Reading a nanobody interface on a bacterial multi-ubiquitin domain-containing protein

The starting design is a nanobody (VHH) modelled against a bacterial multi-ubiquitin domain-containing protein, possibly a single domain of it. Every structure and effect on binding here is computed, and none is measured.

Target: MASKNTDTIFVNTIEHEVPHEKISYATLIAMAFPGATGSNYIVKYYKGSSDKPTGTLPPSGEVMVKNDMDFRITGTGES

Starting nanobody: EVQLVESGGGVVQPGGSLRLSCVASRIKVRLHVMAWYRQTPGNQRDWLATILPGGMTMYADSVKGRFTVSRDNAKNTVYLQMNSLRPEDTALYYCRDDNLGYWGQGTLVTVSS

The predicted pose of the binder on its target:
Amino acid sequence: MASKNTDTIFVNTIEHEVPHEKISYATLIAMAFPGATGSNYIVKYYKGSSDKPTGTLPPSGEVMVKNDMDFRITGTGES
Amino acid sequence: EVQLVESGGGVVQPGGSLRLSCVASRIKVRLHVMAWYRQTPGNQRDWLATILPGGMTMYADSVKGRFTVSRDNAKNTVYLQMNSLRPEDTALYYCRDDNLGYWGQGTLVTVSS
């Protein structure tokens, strides 16, 4: 029986196929806004693991990917 | 501590090709968002291309179809293949680790007859 090596996630409602491993804040903001960098975005996730089904990912943070995980990224606009 | 060393820049004729390299130390390029930028005098650095930990690539419209970002995880190296070069591609090209905000020193590309 073949193992699943990727999961489907949503980043600002857009479907992505990603490796079944940890995903970083930097990766998620680049997926949401190509070329975007920095720490001024808020990254929230839903449908995470049973231990942590929802959360906010800090700029230095990572989270384990799970199929159907839903990431919502917003720019703060704050200076 | 983290160092990114670009190489492969040089002088090339319009329509030519170059391959830039970025060798990283103290990080694993497989695990970080790695990107290429370029800068002309008097201007801000322009984003060109990004490669994500999963291997997904993204490009600025100005270079899409001509430039390709890739990596060799065993050599801990990121590449930028530049084809169909134009005089307006003349710039200092930088590698960046977008997770940590570290820049390389840059490598100069001059496209001229």

Numbering is sequential along each chain and follows no antibody scheme. The nanobody sits on a target helix carrying A26, T27, A30 and M31, and on nearby loops. In its CDR1, R30 forms a salt bridge with target E21, and V33 packs against A26 and T27. In CDR2, P53 rests on T27, and M58 covers A30, M31 and P34. Framework W47 lies against target P34 and G35. In CDR3, R96 and D98 meet target T37, while N99 meets A26. Each step tests a substitution in the parent, the best design so far.

Step 1. Should the binder carry V33Q, its predicted affinity falls sharply. The CDR1 valine packs against target A26 and T27, whereas the glutamine variant finds no reliable pose. Glutamine is longer and may not fit so close to the helix.

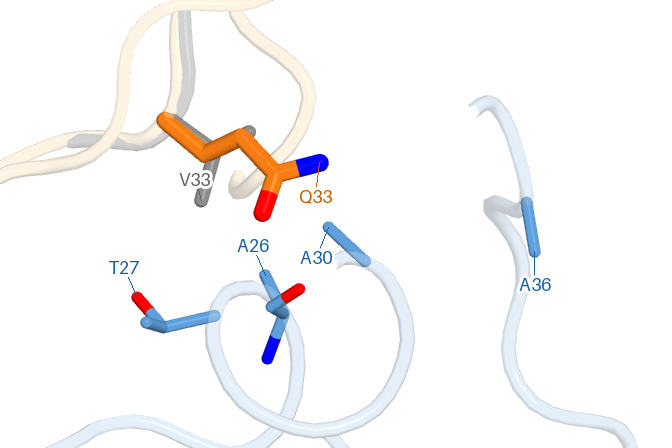
V33Q laid onto the parent's pose near target A26, T27, A30 and A36, with the old side chain gray, the new one orange and target residues blue. Here and below, any dashes link polar atoms that lie close in one sampled model; the text goes by what most predictions agree on, which may be fewer bonds.

Step 2. Relative to the parent, R96S is predicted to strongly disfavor complex formation. The CDR3 arginine lies against target T37, and with serine the model cannot place the binder confidently. Serine gives up both reach and positive charge, and either could matter.

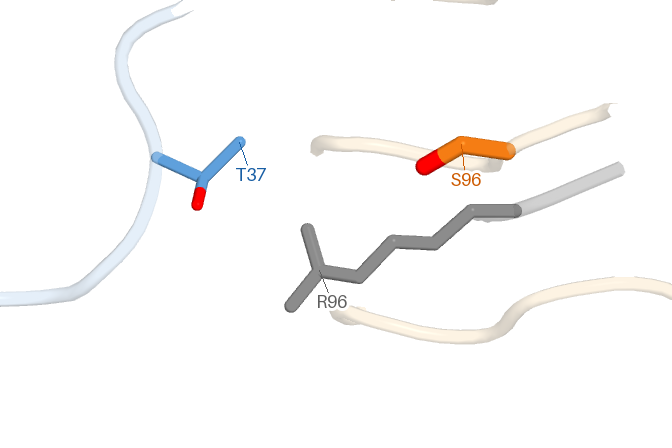
R96S beside target T37.

Step 3. By the model's reckoning, the L52F variant is a much weaker binder than the parent. This CDR2 leucine only grazes target T27, A30 and M31, yet phenylalanine leaves the pose uncertain. A light contact need not mean spare room, and the rigid ring probably crowds the helix.

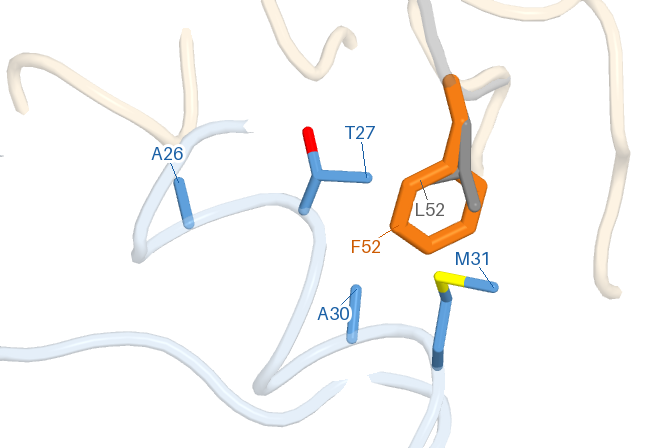
L52F laid onto the parent's pose near target A26, T27, A30 and M31.

Step 4. If D98R goes ahead, the parent is expected to remain the better binder. In CDR3, the aspartate packs on target T37; the arginine instead packs on A30 and hydrogen-bonds to the backbone of F33, P34 and A36. Binder Y37 gains packing on T37 and a hydrogen bond to the A36 backbone, and W47 bonds to the P34 backbone, while P53 loses T27. The charge reversal seems to rearrange the interface, and the added contacts do not amount to a better design.

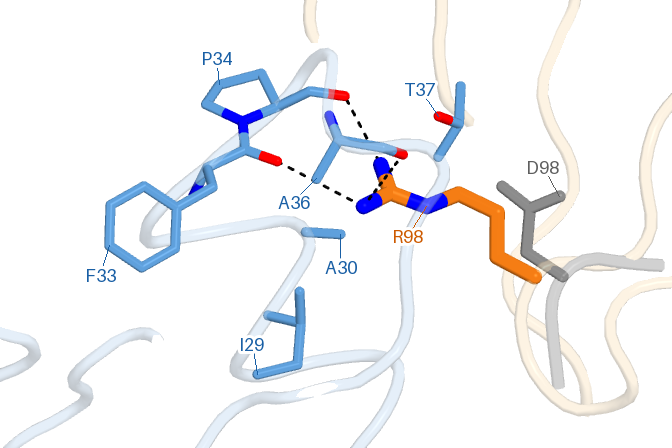
D98R among target I29, A30, F33, P34, A36 and T37.

Step 5. The computed binding call for D98T is a large loss. Aspartate's contact with target T37 gives way to a complex with no dependable pose. Threonine is similar in size but neutral and branched near the backbone, so the carboxylate's charge or shape may matter.

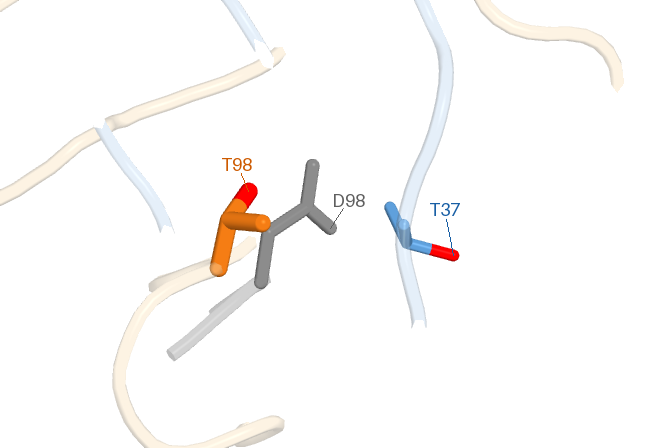
D98T beside target T37.

Step 6. With P53E, the binder's affinity is expected to drop steeply. The proline rests on target T27, and the glutamate variant has no well-defined placement. Proline restricts the backbone, so its removal may loosen CDR2 as well as alter the contact.

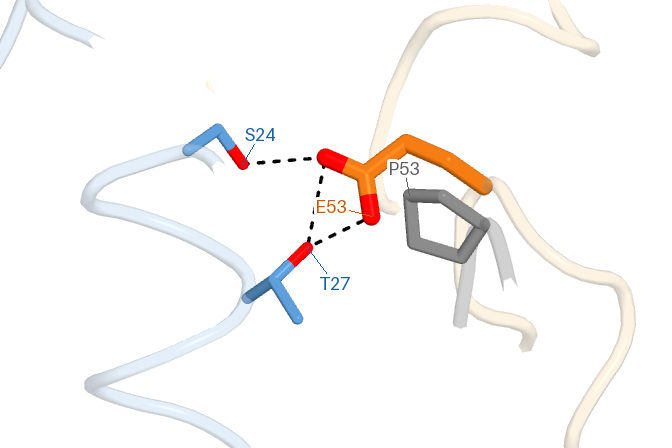
P53E near target S24 and T27.

Step 7. Compared with the parent, R96K seems in the model to disfavor complex formation. Where arginine packs on target T37, lysine hydrogen-bonds to it. Binder D98 also gains a hydrogen bond to T37, and L52 packs on target M31. A long, positive side chain apparently preserves a pose, but these contacts do not explain why lysine trails arginine.

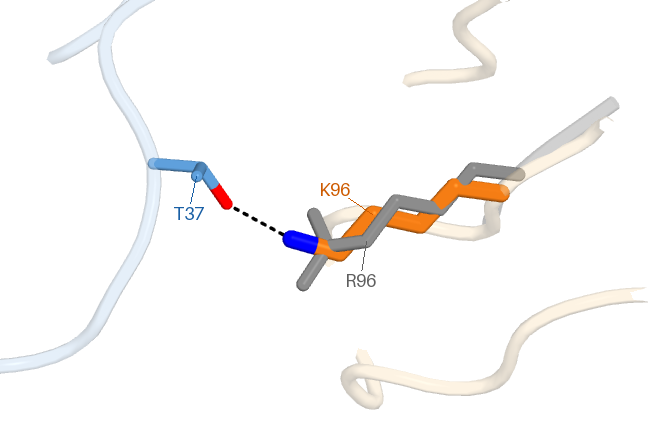
R96K beside target T37.

Step 8. The model rates the R30W variant a weaker binder than the parent. The CDR1 arginine pairs with target E21, whereas tryptophan makes no lasting contact with the target. The lost salt bridge is the likely cost, since an uncharged ring cannot replace it.

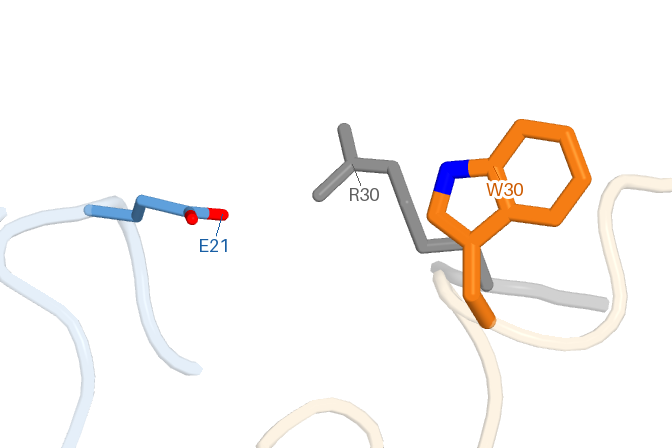
R30W near target E21.

Step 9. If R96T is made, the parent is predicted to be by far the better binder. Arginine's packing on target T37 is replaced by an unresolved pose. Threonine, like serine, offers a hydroxyl on a short side chain, which seems a poor stand-in for a long, charged one.

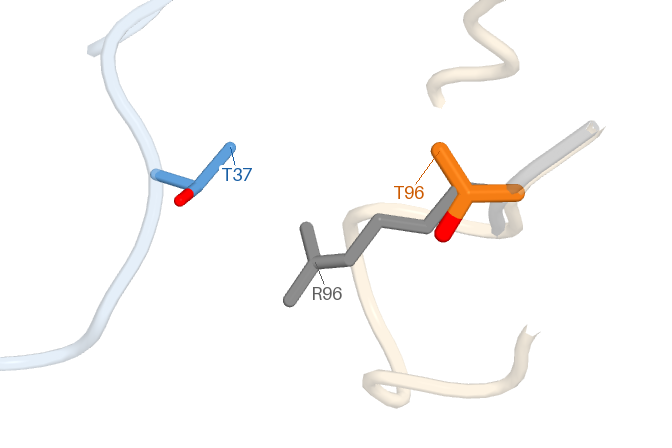
R96T laid onto the parent's pose beside target T37.

Step 10. The predicted binding call for R30K is a loss. Lysine keeps the positive charge, yet it holds neither the salt bridge to target E21 nor any other steady contact. Together with tryptophan, this suggests that the pairing needs arginine's reach and broad guanidinium group.

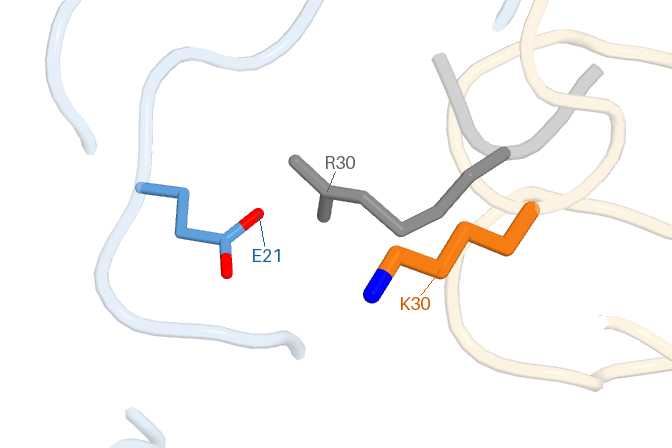
R30K near target E21.

Step 11. Should the binder carry P53A, its computed affinity falls a long way. Proline packs on target T27, but alanine yields no trustworthy pose. Since a small neutral residue fares as poorly as glutamate, the proline ring itself probably matters, through packing or loop shape.

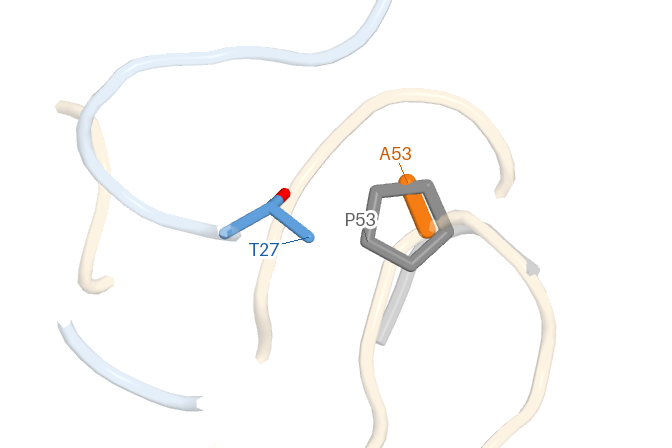
P53A laid onto the parent's pose beside target T27.

Step 12. Relative to the parent, R96A is expected to disfavor complex formation heavily. Without the arginine that lies against target T37, the model again settles on no clear arrangement. Alanine, serine and threonine all lose the pose while lysine keeps one, which points to length, positive charge or both.

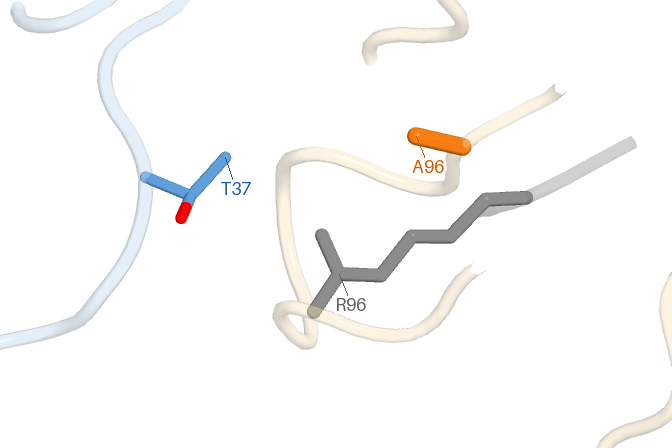
R96A beside target T37.

Step 13. By the model's reckoning, the V33N variant is a stronger binder than the parent. Asparagine keeps valine's packing on target A26 and T27 and adds hydrogen bonds to T27 and the A26 backbone, although binder P53 loses its packing on T27. Glutamine carries the same amide on a longer chain, so the gain likely depends on holding that group at the right distance. V33N is carried forward into the new parent.

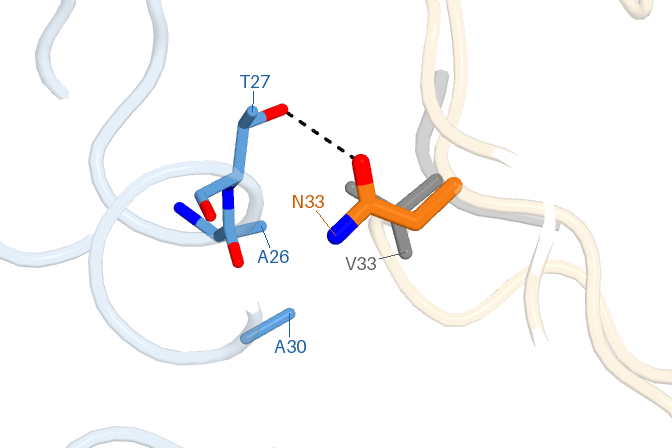
V33N near target A26, T27 and A30.

Step 14. If D98N goes ahead, the parent is predicted to remain much the better binder. Aspartate packs on target T37, while asparagine leaves the binder without a convincing pose. The two are nearly the same shape, so the negative charge probably matters, although the T37 contact does not explain why arginine here retains a pose.

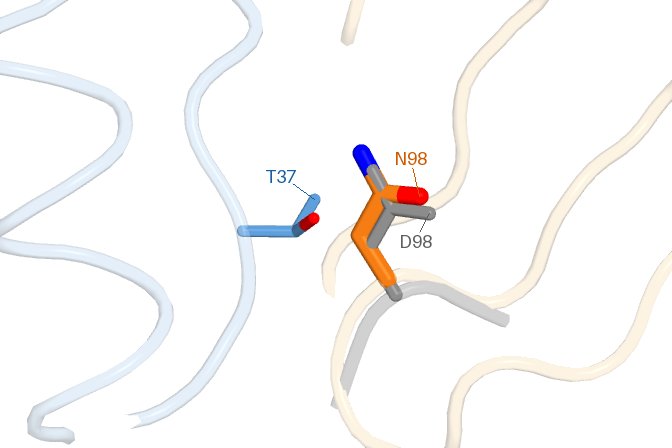
D98N beside target T37.

Step 15. The modelled binding call for M56V is a loss. This CDR2 methionine just brushes H16, on a target strand, and valine makes no persistent contact. Binder M58 picks up packing on target M31, but that is not enough. Valine is probably too short to reach the histidine.

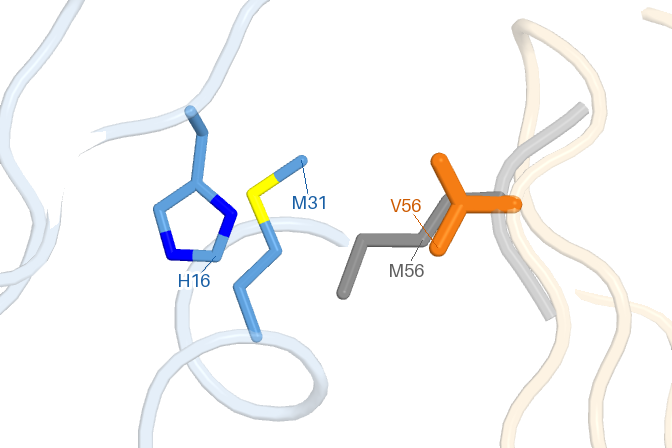
M56V near target H16 and M31.

Step 16. With M56Q, the binder's predicted affinity rises. Methionine's glancing contact with target H16 becomes a hydrogen bond. Glutamine has about the same reach but ends in an amide, which plausibly suits the polar histidine ring. M56Q joins V33N in the parent.

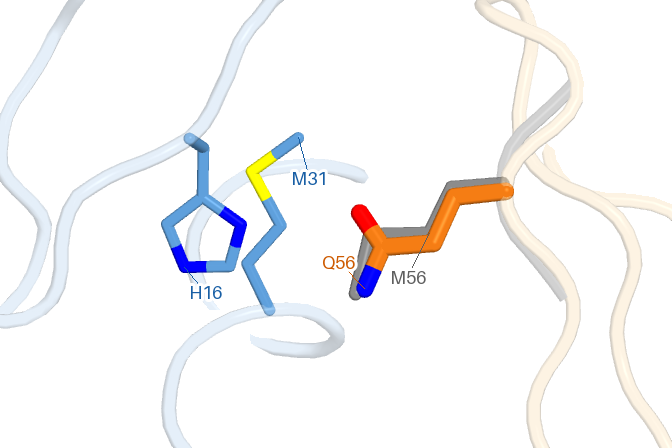
M56Q near target H16 and M31.

Step 17. Relative to the parent, N99V is computed to strongly disfavor complex formation. The CDR3 asparagine packs on target A26, and the valine variant cannot be placed with confidence. Lost polarity or valine's branching may disturb the loop, though the contact alone does not say.

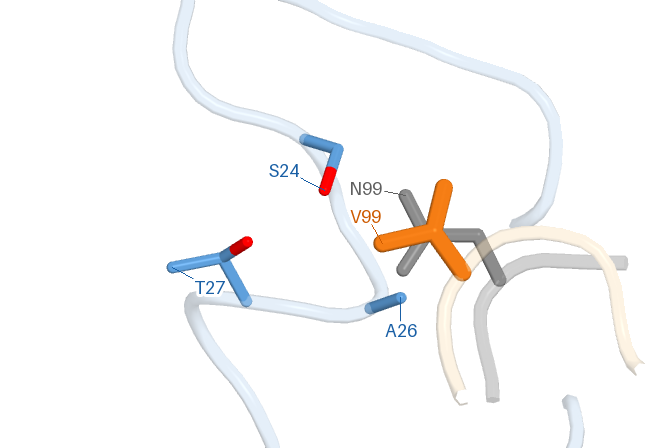
N99V near target S24, A26 and T27.

Step 18. In the model's estimate, the M58G variant is a far weaker binder than the parent. The methionine covers target A30 and P34, and with glycine no credible pose emerges. Removing the side chain presumably uncovers this nonpolar patch and makes CDR2 more flexible.

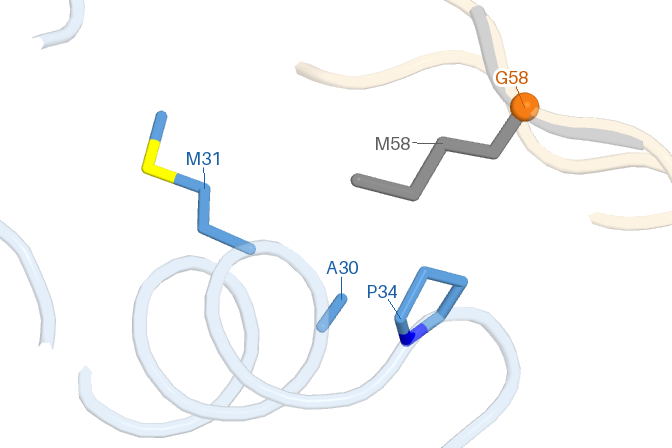
M58G laid onto the parent's pose near target A30, M31 and P34.

The best design overall carries V33N and M56Q. It is predicted to bind far better than the starting design, and its interface is modelled with moderate confidence.

Final nanobody: EVQLVESGGGVVQPGGSLRLSCVASRIKVRLHNMAWYRQTPGNQRDWLATILPGGQTMYADSVKGRFTVSRDNAKNTVYLQMNSLRPEDTALYYCRDDNLGYWGQGTLVTVSS

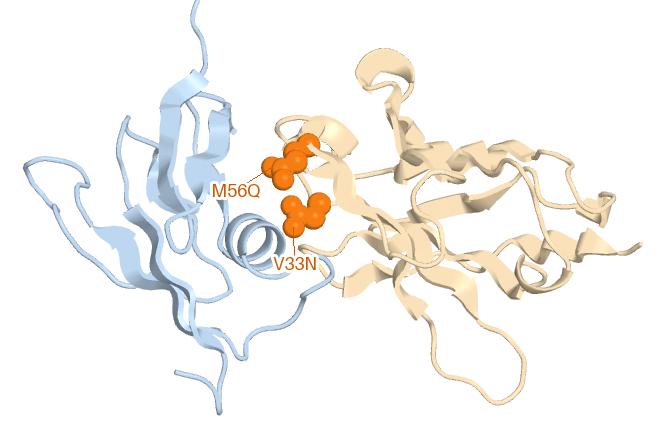
The whole final complex, with the target pale blue, the binder pale orange and the side chains that differ from the start as orange spheres.

Against this target, the predictions favor nonpolar packing combined with polar groups of well-matched length. Binder position 33 does best with a short amide that bonds to target A26 and T27, and position 56 with a longer amide that reaches H16. Arginine is preferred at binder position 30, opposite target E21. The packing comes from binder L52 on M31, M58 on A30 and P34, N99 on A26, D98 on T37, and W47, which is never varied, on P34 and G35. The predictions also favor keeping binder P53 and R96, although neither is among the final design's main contacts.

They argue against a longer amide at 33, an aromatic ring at 52, short side chains at 56 or 96, glycine at 58 and valine at 99. Even the conservative swaps R30K, R96K and D98N lower predicted binding. What the model rewards is a hydrogen bond added where a side chain of similar size already meets the target.